# Shaping a minibinder for a DUF29 protein

How does a binder grip a surface that mixes oily side chains with charged ones? The DUF29 domain-containing protein from Methylobacterium poses this problem: its site offers leucine, tryptophan and alanine to cover, beside lysine, arginine and aspartate that need water or a polar partner. All structures and binding outcomes here are computed predictions, not measurements.

Target sequence: MVEPAPGTPAALVRRLLANLLKAALTADDRHSLAWRQEARRIRSQLMANPSALERLKIDGLWWLAIGDAEAPELRAEEKMIEWGQPKICPITIAEISASDFDVDRAVQHLRETAATG

Starting minibinder: QFFNFNAAFDEEEFEKARKALHKELEKYLKKNGKEDKLKYLDNFVFAFVSIVEAIPDADEEEKKLAHKRLERMFKVFGIDEEMKKRIVKKFQ

Backbone model:
């Protein structure tokens, strides 16, 4: 099994954010596309029960996701993951739940946010 | 082991603890010659509190991850064991 279980809504949102952030931070298009694909899969999974997202503490999940984005695949780029990330998650629960949520736009938003930092 | 954070903290209590942490860490960093970390102090404090605020809703696997991240944050930021205990106590 790739994952023993799909995880809680909190775990899924954390993993969604981590994949979006990794896709935003990498200079490697192949890794970026893979992480975007995983983000789409996770978001689709979350939308099976969107009400479960309402009470999540997204800023805490954001900081855990930043830790996850220090994955080995990004270590050659490690100077791109610094404490200069935005304090508040740049993506809200409402945005994740919105029918027009788009992974590529979210990734671009994170790139722009990290650049202004 | 895992930190035992107070699940009953409300937003006002978290804000009070956050401000106290920021003030104490600022003094700690200056006293211990770590002034180069001051530019990241706001982010460290916000990240720590945000993770702690999220832990009560987490399952056991997520709680383990959160504690691992907090330990790494302490290590990277140069927080010794005594200061770590003082920090954690503010949120218990």

Each variant is built on the incumbent, the best design so far, and compared with it.

## R69K

Problem: Binder Arg69, in helix 3, rests on target Leu64 and Gly67. Does the R69K variant hold on as well?

Solution: Yes, about as well in the prediction, so the start remains incumbent. Lysine keeps only the Leu64 contact, suggesting that touching Gly67 is dispensable.

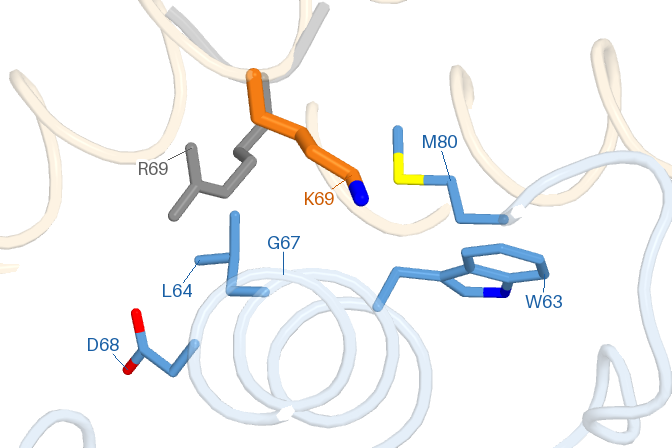
R69K near target Leu64 and Gly67, with the old side chain gray, the new one orange and target residues blue. Throughout, dashed lines are the polar contacts of just the one model drawn; the text goes by what most predictions agree on, which may be fewer bonds.

## Y40I/L65I

Problem: Binder Tyr40 (helix 2) touches target Trp83, and binder Leu65 (helix 3) touches target Arg14. How would Y40I/L65I fare?

Solution: Likely better, and it becomes the incumbent. Ile40 meets target Ile81, while Ile65 keeps Arg14. Binder Asp42 and Arg72 gain salt bridges to target Lys87 and Glu78, which may help, though neither substitution can be credited alone.

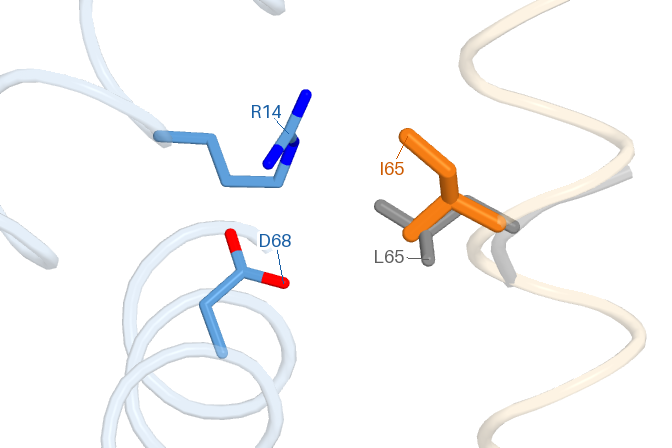
L65I beside target Arg14 and Asp68.

## E62Q

Problem: Binder Glu62, in helix 3, touches target Ala11 and forms a salt bridge with target Arg14. Is E62Q a gain, loss or wash?

Solution: A large predicted loss, so glutamate stays. The variant cannot be placed reliably on the target. Removing the charge that pairs with Arg14 is a plausible cause.

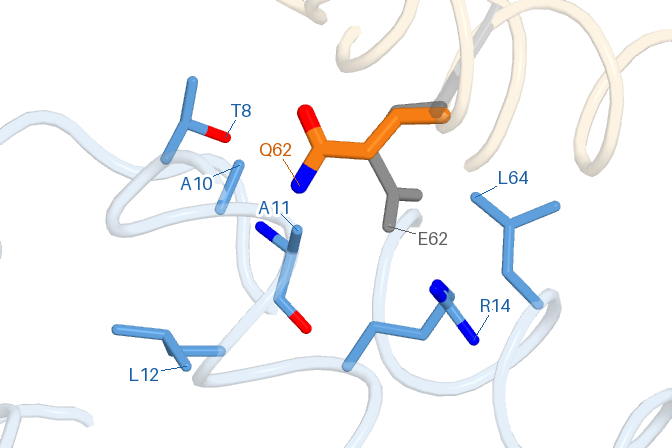
E62Q laid onto the earlier design's pose, near target Ala11 and Arg14.

## R69Y

Problem: Binder Arg69 lies against target Leu64 and Gly67. Does the grip hold with R69Y?

Solution: No, predicted binding is far worse, and arginine stays. No trustworthy arrangement emerges; perhaps a rigid ring cannot fit where a flexible chain does.

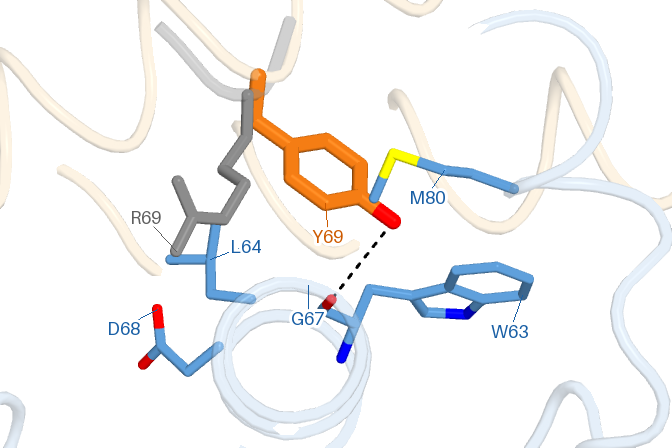
R69Y near target Trp63, Leu64 and Gly67.

## M73K

Problem: Binder Met73, in helix 3, touches target Met80. Were the binder to carry M73K, how would it fare?

Solution: Likely worse, so it is dropped. Lysine keeps Met80 and adds a salt bridge to target Glu82, but the binder shifts. Its Phe46, Ser50 and Ile51 lose target Ile88, Asp59 and Trp63, respectively. New polar contacts here and elsewhere apparently cannot repay that packing.

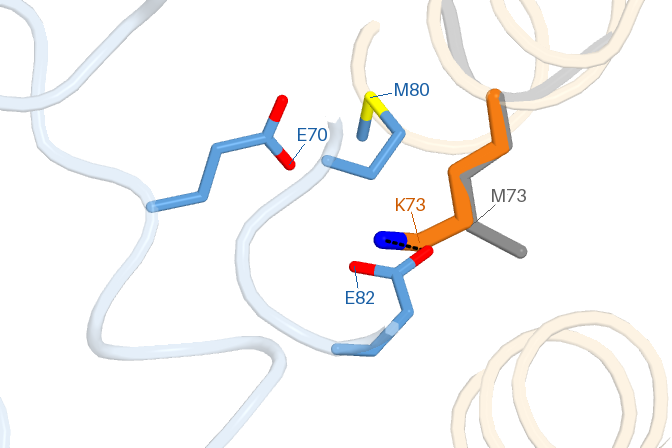
M73K near target Met80 and Glu82, with the old binder laid onto the new pose.

## A58F

Problem: Binder Ala58, in the loop before helix 3, has no lasting target contact. Is A58F a gain, loss or wash?

Solution: A predicted gain, and the new incumbent. The ring settles against target Ala10, Ala11, Leu61 and Leu64, probably shielding this oily patch from water. Binder Glu62 trades target Arg14 for hydrogen bonds to target Thr8, and binder Ile65 also leaves Arg14.

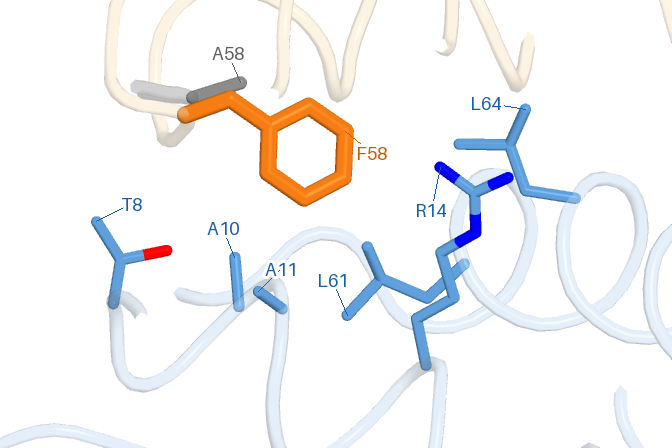
A58F among target Ala10, Ala11, Leu61 and Leu64.

## A54V

Problem: Binder Ala54, in helix 2, sits on target Gly60. Does the A54V variant hold on as well?

Solution: Yes, and even better in the prediction, so it takes over. Valine reaches target Lys57 and Leu61 as well as Gly60, likely filling space left by glycine's lack of a side chain.

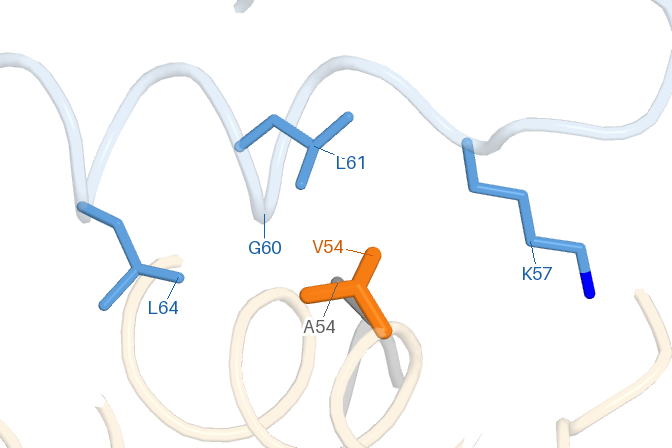
A54V beside target Lys57, Gly60 and Leu61.

## E62Q with Phe58 and Val54 in place

Problem: Binder Glu62 now touches target Ala11 and hydrogen-bonds to the backbone and side chain of target Thr8. How would E62Q fare here?

Solution: Likely worse, so glutamate remains. Glutamine keeps only Ala11. With either Arg14 or Thr8 as partner, the carboxylate seems to matter.

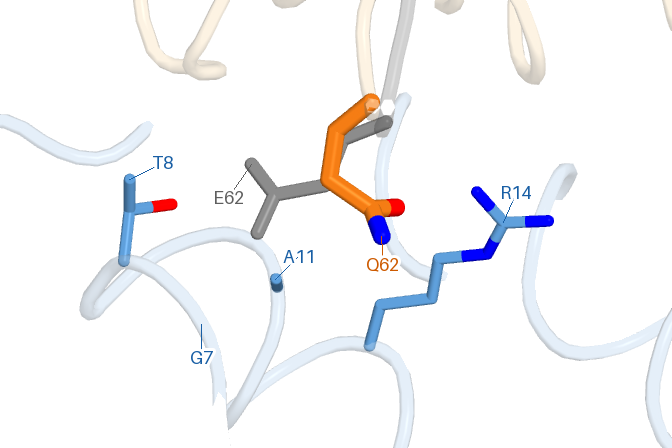
E62Q near target Thr8 and Ala11.

## I40Y/R69M

Problem: Binder Ile40 now touches target Trp83. Binder Arg69 covers target Leu64 and Gly67 and hydrogen-bonds to the backbone of target Trp63. Is I40Y/R69M a gain, loss or wash?

Solution: A predicted wash, and the incumbent stands. Tyrosine meets target Glu82. Methionine loses the hydrogen bond but keeps both packing contacts, which may be enough.

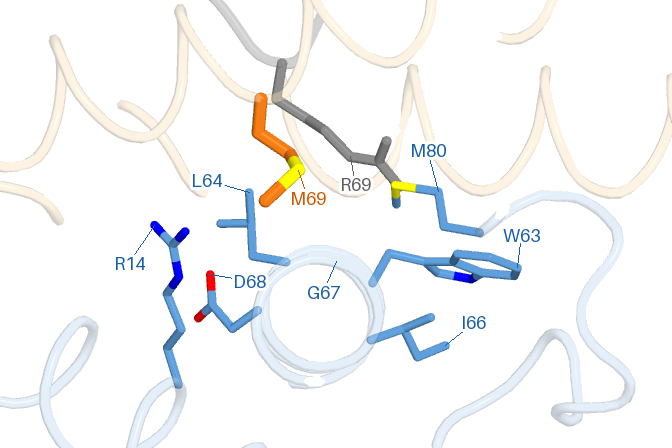
R69M near target Trp63, Leu64 and Gly67.

## I40Y

Problem: Binder Ile40 leans on target Trp83. Does the binder hold on as well with I40Y alone?

Solution: Yes, about as well as modelled, and isoleucine stays. Tyrosine lies on target Ile81 and Glu82, apparently an even trade. This also suggests that R69M was roughly neutral.

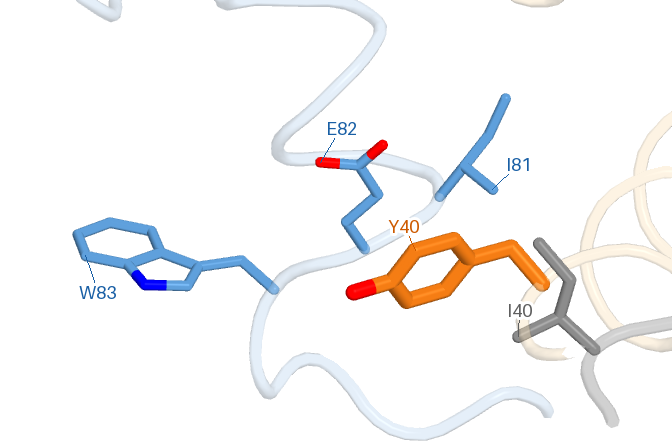
I40Y beside target Ile81, Glu82 and Trp83.

## V76D

Problem: Binder Val76, in helix 3, makes no consistent target contact. How would V76D fare?

Solution: Likely on par, and it is not adopted. Aspartate sits near the like-charged target Glu82, but water may screen the repulsion.

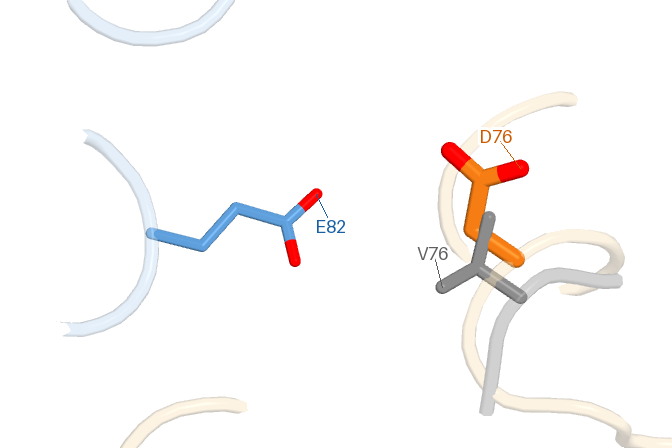
V76D near target Glu82.

## E53A/F58I

Problem: Binder Glu53, in helix 2, forms a salt bridge with target Lys57, while binder Phe58 covers the oily patch. Is E53A/F58I a gain, loss or wash?

Solution: A large predicted loss, and both are dropped. Alanine only grazes Lys57, and isoleucine scarcely reaches target Ala10. Binder Asp57 picks up a bridge to Lys57, but neighboring packing loosens. Either smaller side chain could be responsible, or both.

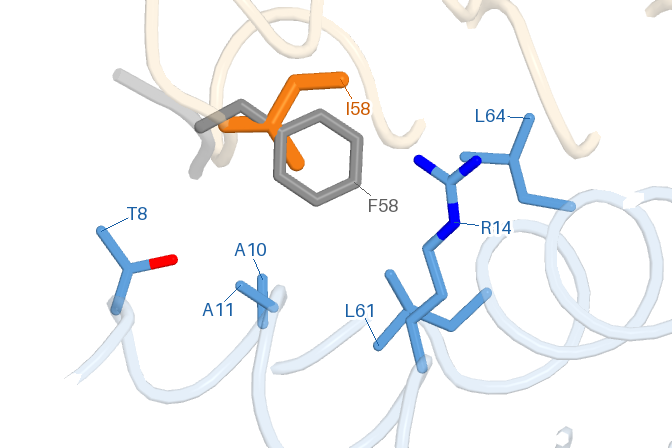
F58I among target Ala10, Ala11, Leu61 and Leu64.

## F58E

Problem: Binder Phe58 contacts target Ala10, Ala11, Leu61 and Leu64. Does the F58E variant hold on as well?

Solution: No, its predicted hold is far weaker, so phenylalanine stays. Glutamate leaves the patch for a salt bridge with target Arg14, apparently a poor exchange for burying nonpolar surface.

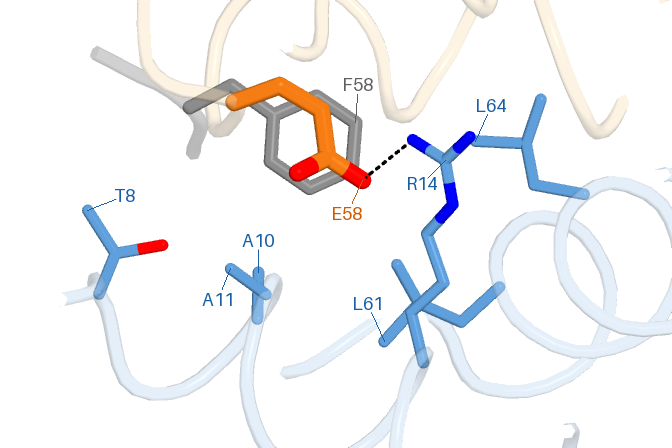
F58E near target Arg14, Leu61 and Leu64.

## D59A/R69K

Problem: The binder's loop residue Asp59 touches target Thr8, and its Arg69 meets target Trp63, Leu64 and Gly67. How would D59A/R69K fare?

Solution: Likely worse, so neither is kept. Alanine merely brushes Thr8, and binder Glu62 loses its packing and backbone hydrogen bond there. Lysine keeps Leu64 and pairs with target Asp68, but approaches the positive target Arg14. R69K was neutral earlier, which casts suspicion on D59A, although the background has changed.

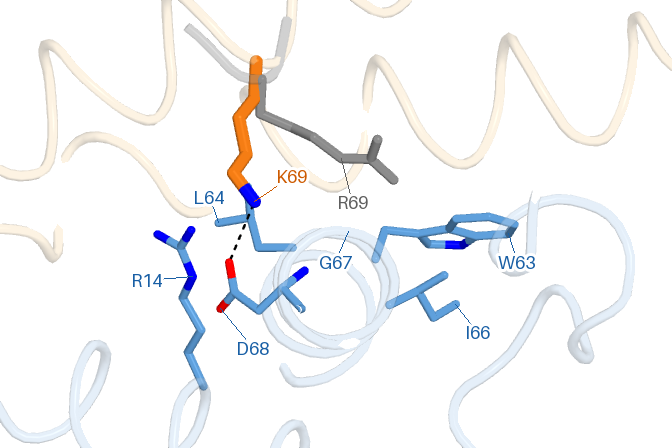
R69K near target Arg14, Leu64 and Asp68.

## R69Q

Problem: Binder Arg69 spans target Leu64, Gly67 and the Trp63 backbone. Is R69Q a gain, loss or wash?

Solution: A predicted wash, leaving the incumbent in place. Glutamine preserves the packing and hydrogen-bonds to target Asp68 instead of Trp63, so positive charge looks optional.

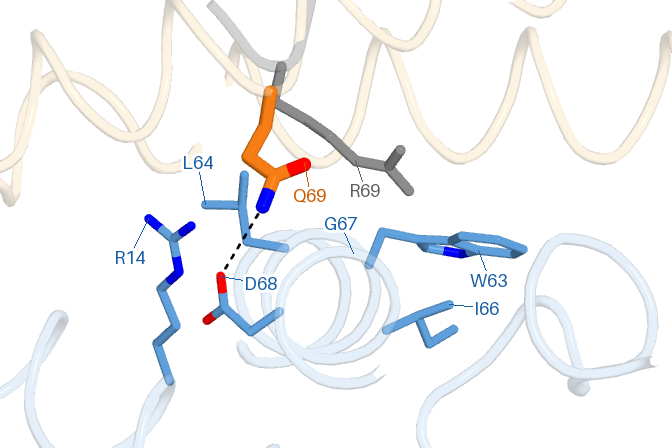
R69Q beside target Leu64, Gly67 and Asp68.

## D10E

Problem: Binder Asp10 sits in a loop without a regular target partner. Does the D10E variant hold on as well?

Solution: Yes, predicted binding is similar, and aspartate stays. Glutamate finds no regular partner either, which probably explains the tie.

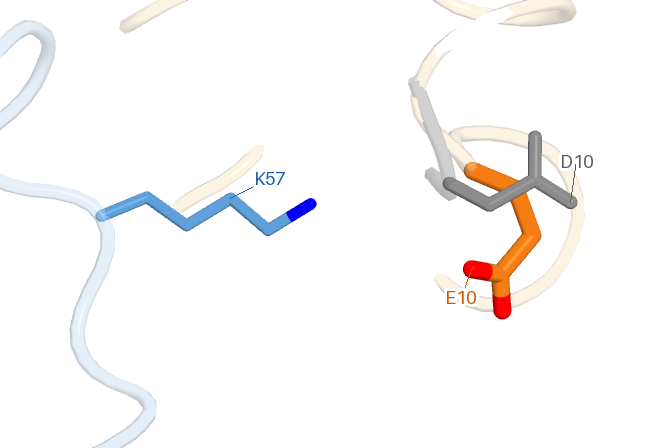
D10E with target Lys57.

## N43T/S50A

Problem: In helix 2, binder Asn43 and Ser50 touch target Lys87 and Asp59, respectively. How would N43T/S50A fare?

Solution: Likely on par, so the incumbent continues. Threonine meets target Trp63 instead, and alanine keeps Asp59. Both positions seem to tolerate another compact side chain.

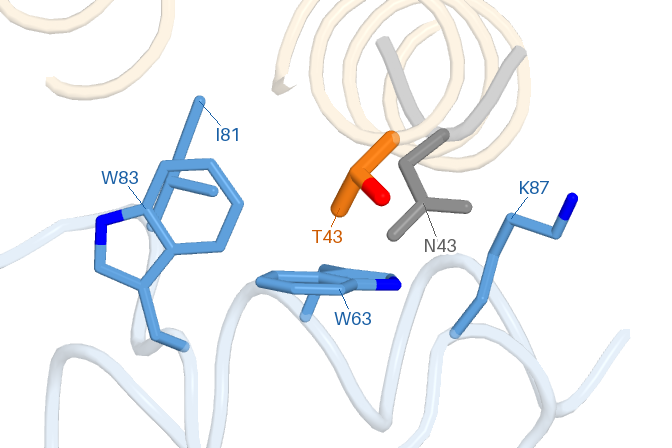
N43T near target Trp63 and Lys87.

## I40M/A47I

Problem: Binder Ile40 and Ala47, both in helix 2, rest on target Trp83 and Trp63, respectively. Is I40M/A47I a gain, loss or wash?

Solution: A predicted loss, and it is dropped. Methionine moves to target Ile81, Ile47 still touches Trp63, and binder Asp42 loses its bridge to target Lys87. Extra bulk at position 47 may nudge the helix, but neither substitution is tested alone.

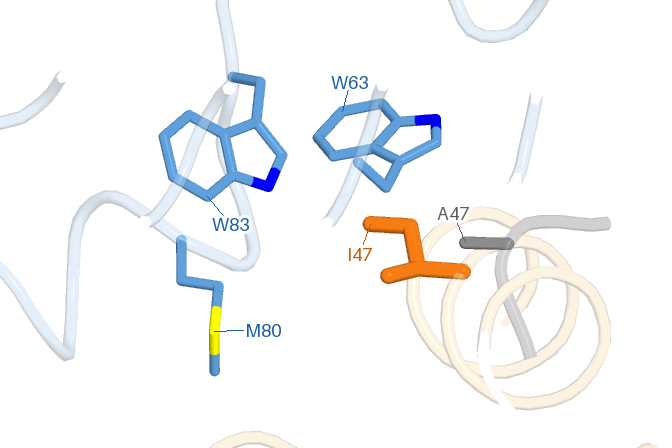
A47I near target Trp63, Met80 and Trp83.

## What this target wants

The best design carries Y40I/A54V/A58F/L65I and is predicted to bind far better than the start, with a confidently modelled interface.

Final sequence: QFFNFNAAFDEEEFEKARKALHKELEKYLKKNGKEDKLKILDNFVFAFVSIVEVIPDFDEEEKKIAHKRLERMFKVFGIDEEMKKRIVKKFQ

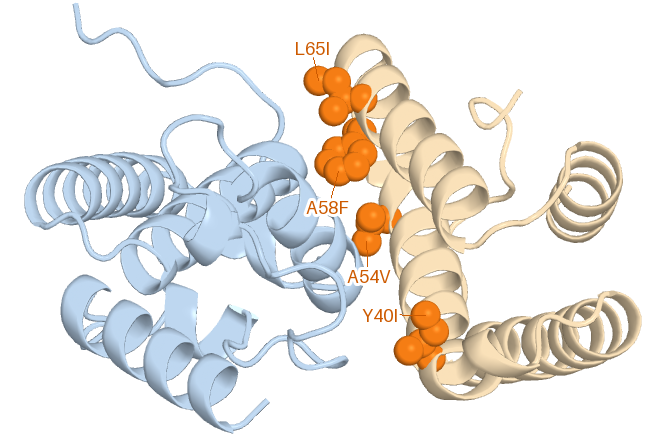
The final complex, with the target pale blue, the binder pale orange and side chains that differ from the start as orange spheres.

The predictions favor a nonpolar center: an aromatic ring at binder position 58 over target Ala10, Ala11, Leu61 and Leu64, and valine at 54 over target Gly60. Binder Ala47 and Ile51 extend this surface onto target Trp63.

Around that center, they favor glutamate at binder position 62, hydrogen-bonded to target Thr8. Keeping binder Asp42, Glu53 and Asp59 against target Lys87, Lys57 and Thr8 also looks prudent, though none is tested alone. Binder position 69 accepts several flexible chains that reach target Leu64, and position 40 takes isoleucine or tyrosine.

The predictions disfavor glutamate at binder position 58, glutamine at 62, tyrosine at 69, lysine at 73 and possibly extra bulk at 47. On this surface, a new salt bridge is not expected to make up for lost packing.